Editing a nanobody against a ribonuclease P protein component

The target was the ribonuclease P protein component from a Bacillota bacterium.

Target sequence: MKVGRLTKNREFRQVYKQGQAYVGRYVVLYVLPRQSSKVTRTGFTVGKKVGGAVQRNRVRRRLKEAYGLLKPRIRAGYDLVFVARPRALTVRFQVLREEVRFLCTRAKLLIIKEGPISG

Starting nanobody, numbered sequentially along the chain: QVQLVESGGGLVQTGGSLRLSCAASGRTDFIATVGWFRQAPGKEREFVSSILWFVDITFYANSVKGRFTISRDNAKNTVYLQMNSLKAEDTAVYYCAASNGLSPDGPREDGYLYWGQGTQVTVSS

All structures and binding effects described here were predicted by computation, and none was measured.

Round 1. The edit p.Ser103Gly, in CDR3 of the starting nanobody, left predicted binding about the same. Ser103 had only grazed target Gln18 and Gly19, and glycine grazed Gly19 and Gln20, so the serine hydroxyl seemed to contribute little. The starting design remained the template, the best design so far.

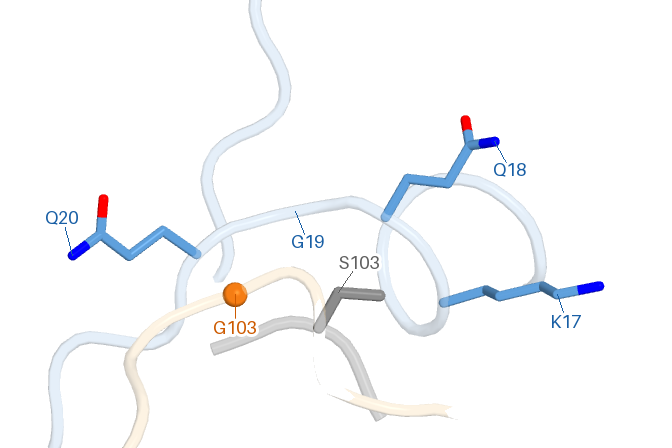
The p.Ser103Gly site beside target Lys17, Gln18, Gly19 and Gln20, with the old side chain gray, the new one orange and target residues blue. Throughout, dashed lines are the polar contacts of just the one model drawn; the text follows the consensus of the predictions, so the two can differ.

Round 2. Together, p.Phe30Gly, p.Val55Thr, p.Asn100Leu and p.Ser103Gly were expected to reduce affinity. In CDR1, Phe30 had rested against target Val23 and Gly24, whereas glycine hardly reached Val23. In CDR2, Thr55 kept valine's packing on target Val83 but lost that on Tyr16. Positions 100 and 103 stayed peripheral, and binder Asp29 lost its backbone hydrogen bond to target Arg85. These uncompensated losses may explain the result, and the edits were dropped.

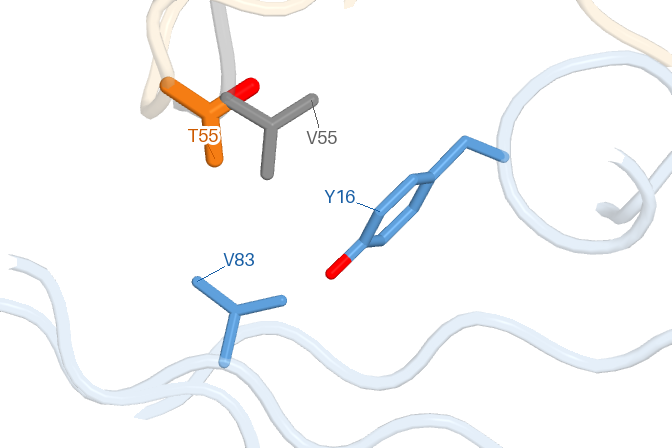
The p.Val55Thr site with target Tyr16 and Val83.

Round 3. The pair p.Asp29Val and p.Leu102Asn made no clear difference to predicted affinity. Val29 kept the bond to target Arg85, as suits an interaction made through the backbone. Leu102 had skimmed target Gly19 and Gln20, and asparagine skimmed only Gln20. The template was unchanged.

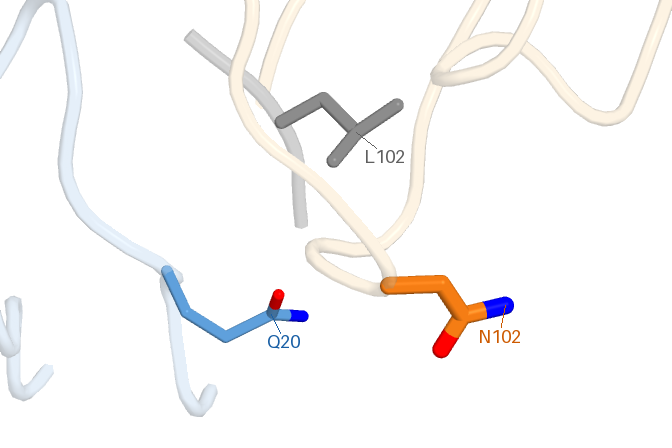
The p.Leu102Asn site near target Gln20, with the old binder overlaid on the new pose.

Round 4. With p.Pro104Arg and p.Gly106Arg in CDR3, predicted binding was stronger. Gly106 had made no lasting contact, but arginine hydrogen-bonded to the backbone of target Tyr16, Lys17 and Gly19. These lie where a helix ends, and arginine is well suited to the free carbonyls usually found at such a site. Position 104 touched the target only lightly before and after, while binder Leu102 gained a backbone hydrogen bond to target Gln20. The contacts pointed to Arg106, though it was not tested alone. Both edits entered the template.

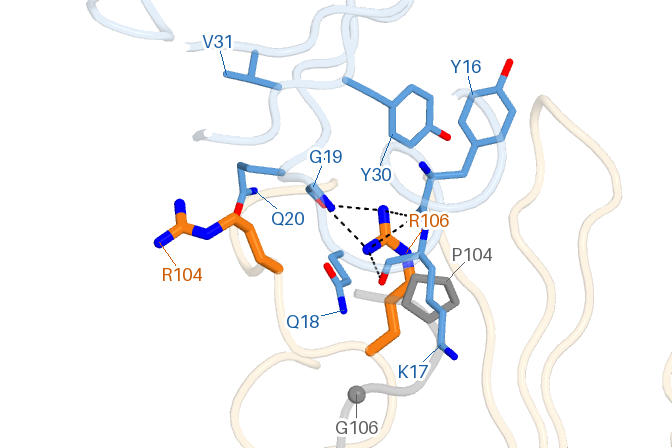
The p.Pro104Arg and p.Gly106Arg sites by target Tyr16 through Gln20, with the old binder overlaid on the new pose.

Round 5. The combination of p.Leu52Asp, p.Val55Thr, p.Leu102Gly and p.Pro107Leu was expected to enhance affinity. Leu52 in CDR2 had lain against target Tyr16; aspartate instead packed on Tyr30 and hydrogen-bonded to it, a natural pairing of carboxylate and phenol. Thr55 kept Tyr16 and traded Val83 for Tyr30. Gly102 preserved the backbone bond to target Gln20, and position 107 stayed clear of the target. Binder Ile57 also reached target Lys17, and Arg104 bonded to the backbone of target Gln18. The polar pairing plausibly contributed, and all four edits were carried forward.

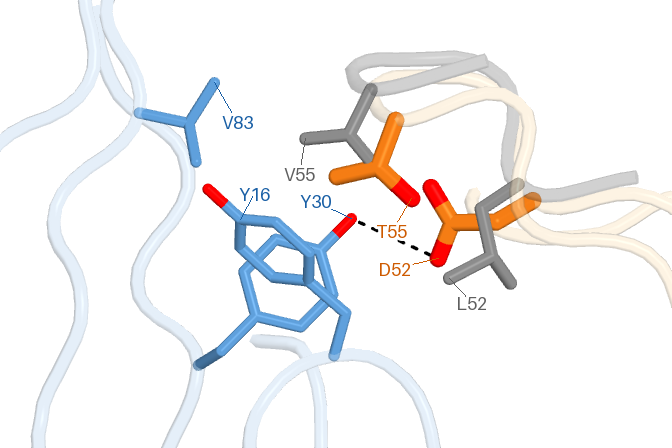
The p.Val55Thr and p.Leu52Asp sites with target Tyr16, Tyr30 and Val83.

Round 6. Predicted binding was much weaker after p.Thr55Ala and p.Phe59Tyr in CDR2. Ala55 still met target Tyr16 but no longer reached Tyr30, perhaps leaving a gap. Tyr59 kept phenylalanine's packing on target Lys17 and added a hydrogen bond to the Tyr16 backbone, while binder Arg104 lost its bond to target Gln18. The new bond did not rescue the pair, and neither edit was kept.

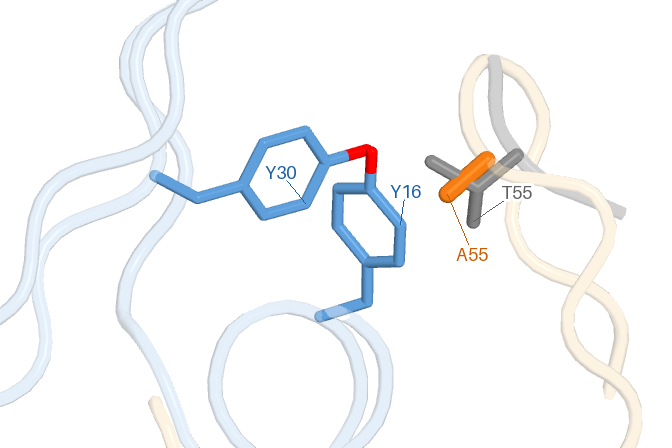
The p.Thr55Ala site with target Tyr16 and Tyr30.

Round 7. The edits p.Gly102Lys and p.Arg106Gly were expected to hurt badly. Glycine at 106 gave up arginine's bonds to the backbone of target Tyr16 and Gly19. Lys102 lost the backbone bond to target Gln20 and merely brushed Ala21, and binder Arg104 let go of target Gln18. CDR3 thus appeared to have lost much of its hold on the helix end, although the cost could not be divided between the edits. The template stood.

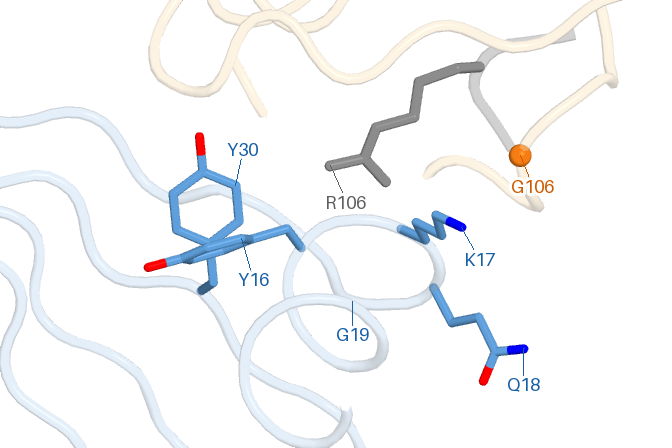
The p.Arg106Gly site with target Tyr16 through Gly19 and Tyr30.

Round 8. On its own, p.Trp53Leu in CDR2 was expected to help. Neither tryptophan nor leucine made a persistent contact with the target, so the contacts did not explain the gain. An indirect effect on the loop, between binder Asp52 and Phe54, was one possibility. Leu53 joined the template.

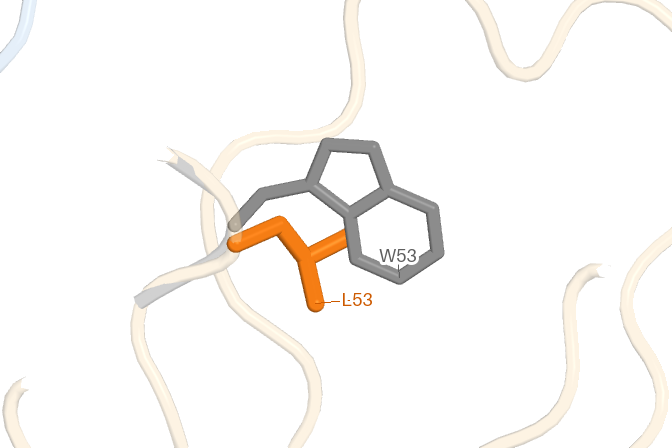
The p.Trp53Leu site, with no target residue close enough to be drawn.

Round 9. Predicted affinity rose with p.Phe30Gly, p.Ala32Val and p.Ile57Thr. Gly30 abandoned phenylalanine's packing on target Val23, Gly24 and Arg25. Also in CDR1, Val32 settled against target Ala21 and Tyr30, where alanine had only grazed Ala21 and Val23. Thr57 kept target Arg13 and Tyr16 but released Lys17. Binder Thr58 gained a backbone hydrogen bond to target Arg13, binder Phe59 packed on that same residue, and binder Thr55 moved from target Tyr30 to Val83. The backbone bonds from binder Asp29 and Gly102 disappeared.

A closer fit around target Tyr30 and Arg13 may have outweighed the losses. All three edits were adopted, showing that Gly30, like Thr55, could belong to an improved design despite its part in round 2.

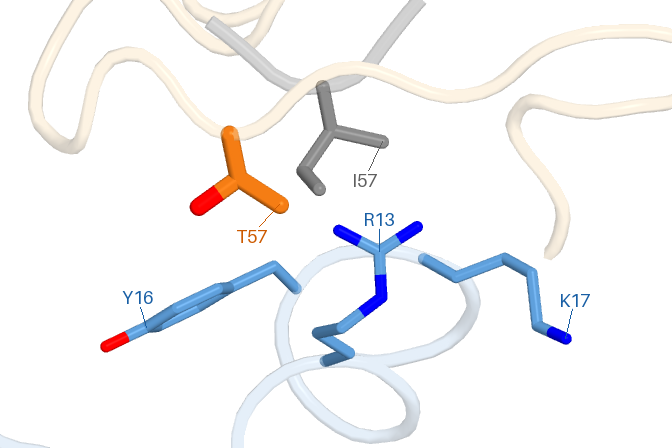
The p.Ile57Thr site with target Arg13, Tyr16 and Lys17.

Round 10. The set p.Asp52Asn, p.Ser103Asp, p.Arg104Gln and p.Asp105Glu was expected to reduce affinity sharply. Asn52 retained the hydrogen bond to target Tyr30 but lost the packing, and a neutral amide is generally a weaker acceptor than a carboxylate. Asp103 pressed more closely on target Gln20 than serine had, positions 104 and 105 stayed marginal, and binder Asp56 formed a salt bridge with target Lys49. These modest changes did not readily account for so large a drop. The set was discarded.

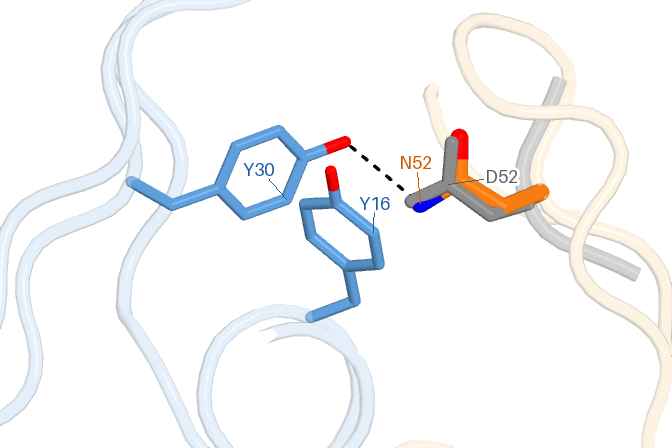
The p.Asp52Asn site with target Tyr16 and Tyr30.

Round 11. With p.Asp52Thr, p.Asp56Glu, p.Arg104Thr and p.Asp105Leu, predicted binding was far weaker. Thr52 lost both the bond and the packing with target Tyr30. The longer Glu56 made a salt bridge to target Lys49, which aspartate had hardly touched. Thr104 packed on target Gln18 and Gln20, while Leu105 lost aspartate's faint contacts. Binder Arg106 exchanged its backbone-to-backbone bond with target Lys17 for side-chain contacts. Losing Asp52 was a plausible cause, but rounds 10 and 11 both also replaced Arg104 and Asp105. The template was retained.

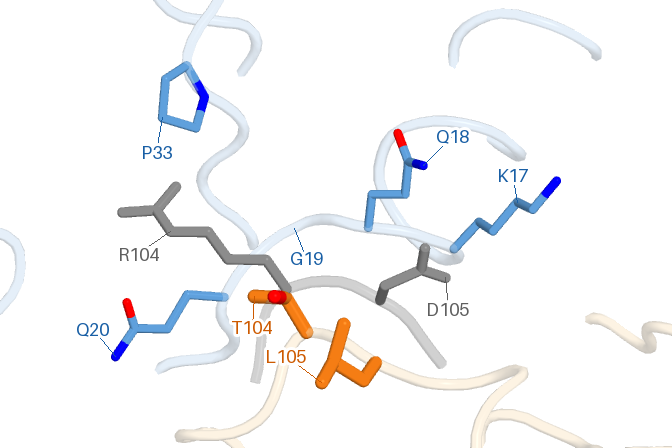
The p.Arg104Thr and p.Asp105Leu sites near target Lys17 through Gln20 and Pro33.

Round 12. The CDR3 edits p.Gly101Asn and p.Leu107Tyr were expected to leave affinity essentially unchanged. Gly101 had paired backbone to backbone with target Ala21. Asn101 instead packed on target Val23 and bonded to its backbone, while binder Gly102 took over the Ala21 pairing and bonded to Gln20. Tyr107 extended leucine's contact with target Lys17 to Gln18. Binder Asp56 bridged to target Lys49, but Asp52 lost its packing on target Tyr30. The loop seemed to have found an equivalent grip on the strand, and the edits were not adopted.

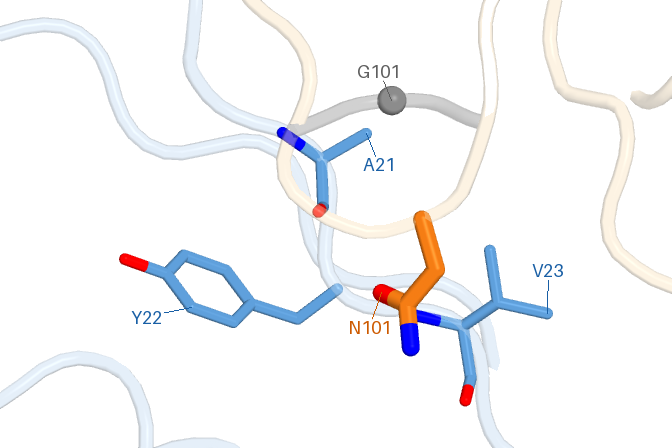
The p.Gly101Asn site along target Ala21, Tyr22 and Val23, with the old binder overlaid on the new pose.

Round 13. Combining p.Val32Trp with p.Arg106His was expected to hurt considerably. Trp32 lay on target Ala21 and Val23 in place of Ala21 and Tyr30. The shorter His106 kept none of arginine's bonds to target Tyr16, Lys17 and Gly19. The binder shifted, with Thr57 and Thr58 losing target Arg13 and Thr55 moving from target Val83 to Tyr30, although Asp29 regained target Arg85. Either edit could have unseated it, and both were dropped.

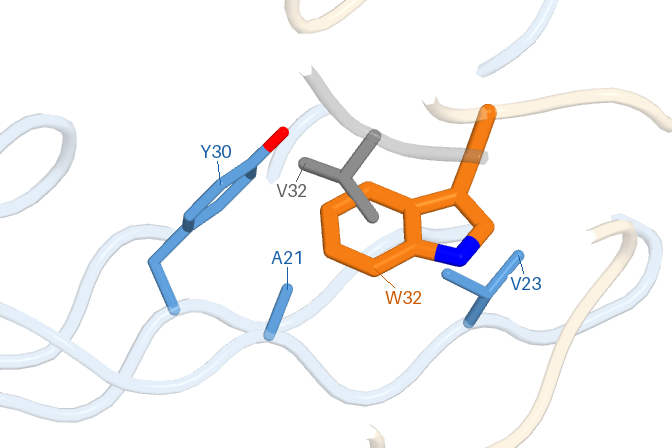
The p.Val32Trp site with target Ala21, Val23 and Tyr30.

Round 14. Pairing p.Val32Trp with p.Leu107Tyr gave much weaker predicted binding. Trp32 covered target Ala21, Val23 and Tyr30, while Tyr107 only brushed target Lys17. Binder Thr57 lost target Tyr16, binder Phe59 lost target Arg13, and the pairing with target Ala21 passed from binder Gly101 to Gly102. Since Tyr107 had been tolerated in round 12, the likelier explanation was that the bulky indole pushed CDR2 off the helix. The template stayed as it was.

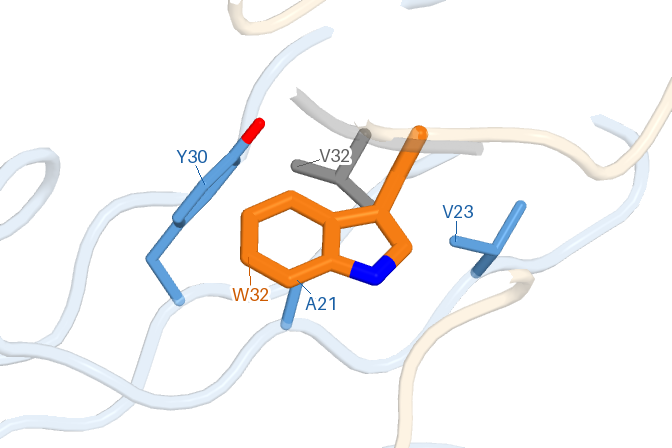
The p.Val32Trp site in this round, beside target Ala21, Val23 and Tyr30.

Round 15. The CDR2 edits p.Phe54Leu, p.Thr55Ser, p.Thr57Asp and p.Thr58Trp were expected to reduce affinity greatly. Phe54 had spanned target Val23, Val28 and Arg85, whereas leucine met Val28 and Tyr30. Ser55 kept target Tyr16 but lost Val83, and binder Asp52 lost its packing on target Tyr30. Asp57 added a salt bridge to target Arg13, and Trp58 preserved the backbone bond to it. Smaller side chains at 54 and 55 probably covered the hydrophobic strands less well, which the salt bridge did not offset. None was kept.

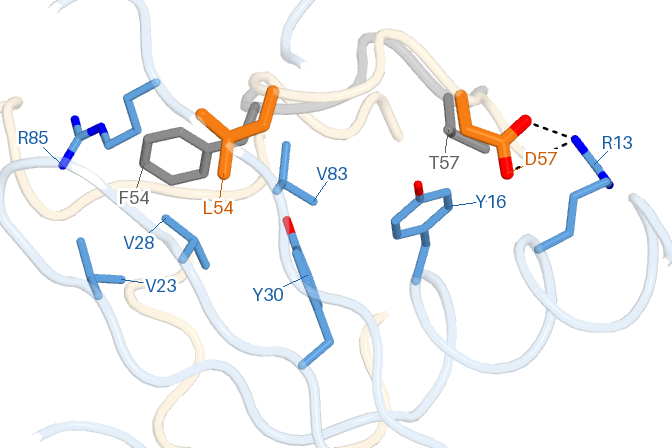
The p.Phe54Leu and p.Thr57Asp sites with target Arg13, Tyr16, Val23, Val28, Tyr30, Val83 and Arg85.

Round 16. Alone, p.Arg104His had no appreciable effect on predicted affinity. Arginine had skimmed target Lys17 and Gln18, histidine skimmed only Lys17, and binder Arg106 gained packing on target Lys17. Arginine thus seemed dispensable at 104, further suggesting that position 106 mattered more in round 4. The template kept Arg104.

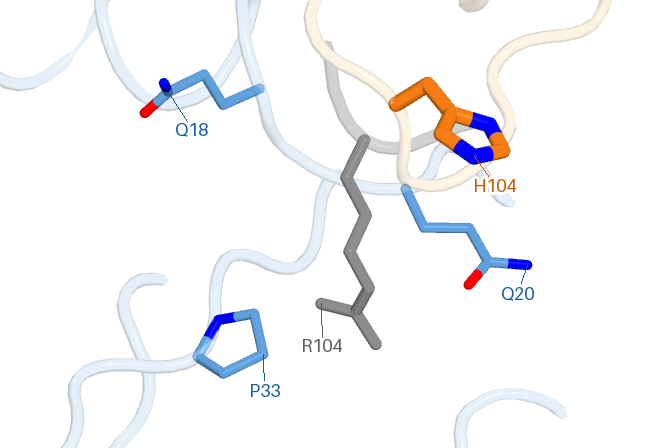
The p.Arg104His site near target Gln18, Gln20 and Pro33.

Round 17. The edit p.Gly102Asn was expected neither to help nor to hurt. Asn102 made a backbone hydrogen bond to target Gln20, which glycine had only grazed. That bond had come and gone without consistently tracking the outcomes, and the edit was not taken up.

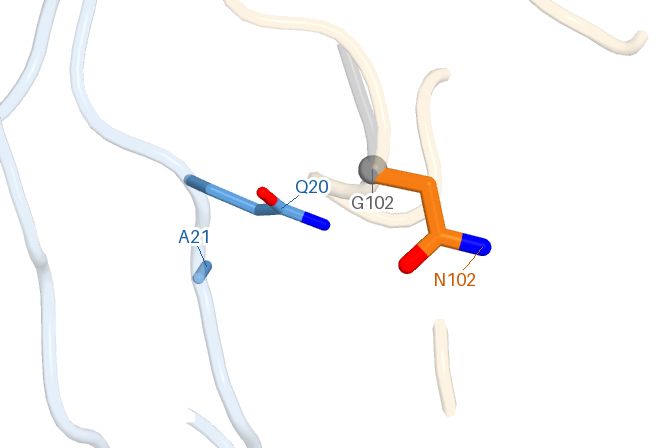
The p.Gly102Asn site with target Gln20 and Ala21.

The best design was the template from round 9, with predicted binding far stronger than at the start and a confidently modelled interface. It carried p.Phe30Gly, p.Ala32Val, p.Leu52Asp, p.Trp53Leu, p.Val55Thr, p.Ile57Thr, p.Leu102Gly, p.Pro104Arg, p.Gly106Arg and p.Pro107Leu.

Final sequence: QVQLVESGGGLVQTGGSLRLSCAASGRTDGIVTVGWFRQAPGKEREFVSSIDLFTDTTFYANSVKGRFTISRDNAKNTVYLQMNSLKAEDTAVYYCAASNGGSRDRLREDGYLYWGQGTQVTVSS

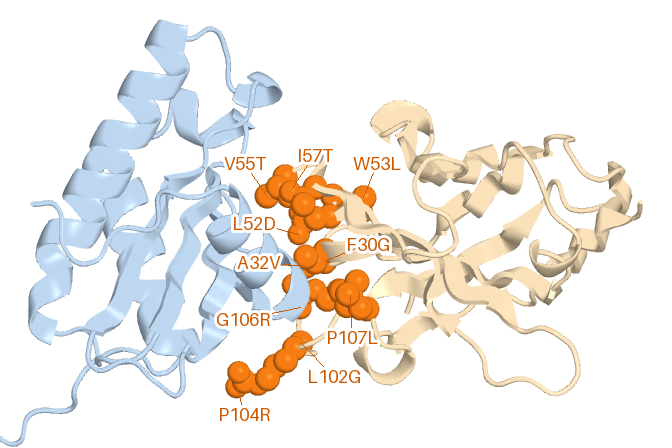
The whole final complex, with the target pale blue, the binder pale orange and side chains that differ from the start as orange spheres.

The predictions favored a binder that gripped both the target's helix and the neighboring strands, though most support came from grouped edits. On the strands, they favored a compact hydrophobic Val32 against target Ala21 and Tyr30, a carboxylate at 52 bonded to Tyr30, and an aromatic Phe54 across Val23, Val28 and Arg85. A branched Thr55 bridged target Tyr16 and Val83, and the backbone of binder Gly101 paired with target Ala21. Along the helix, binder Thr57, Thr58 and Phe59 held target Arg13, Leu107 rested on target Lys17, and the long hydrogen-bond donor Arg106 engaged the backbone at the helix end. Leucine was preferred to tryptophan at 53, despite making no steady contact.

The predictions argued against tryptophan at 32, smaller side chains at 54 and 55, and replacing Asp52 or Arg106. Binder positions 102 to 104 tolerated some substitutions without gain, and no design that added a salt bridge to target Lys49 or Arg13 improved predicted binding.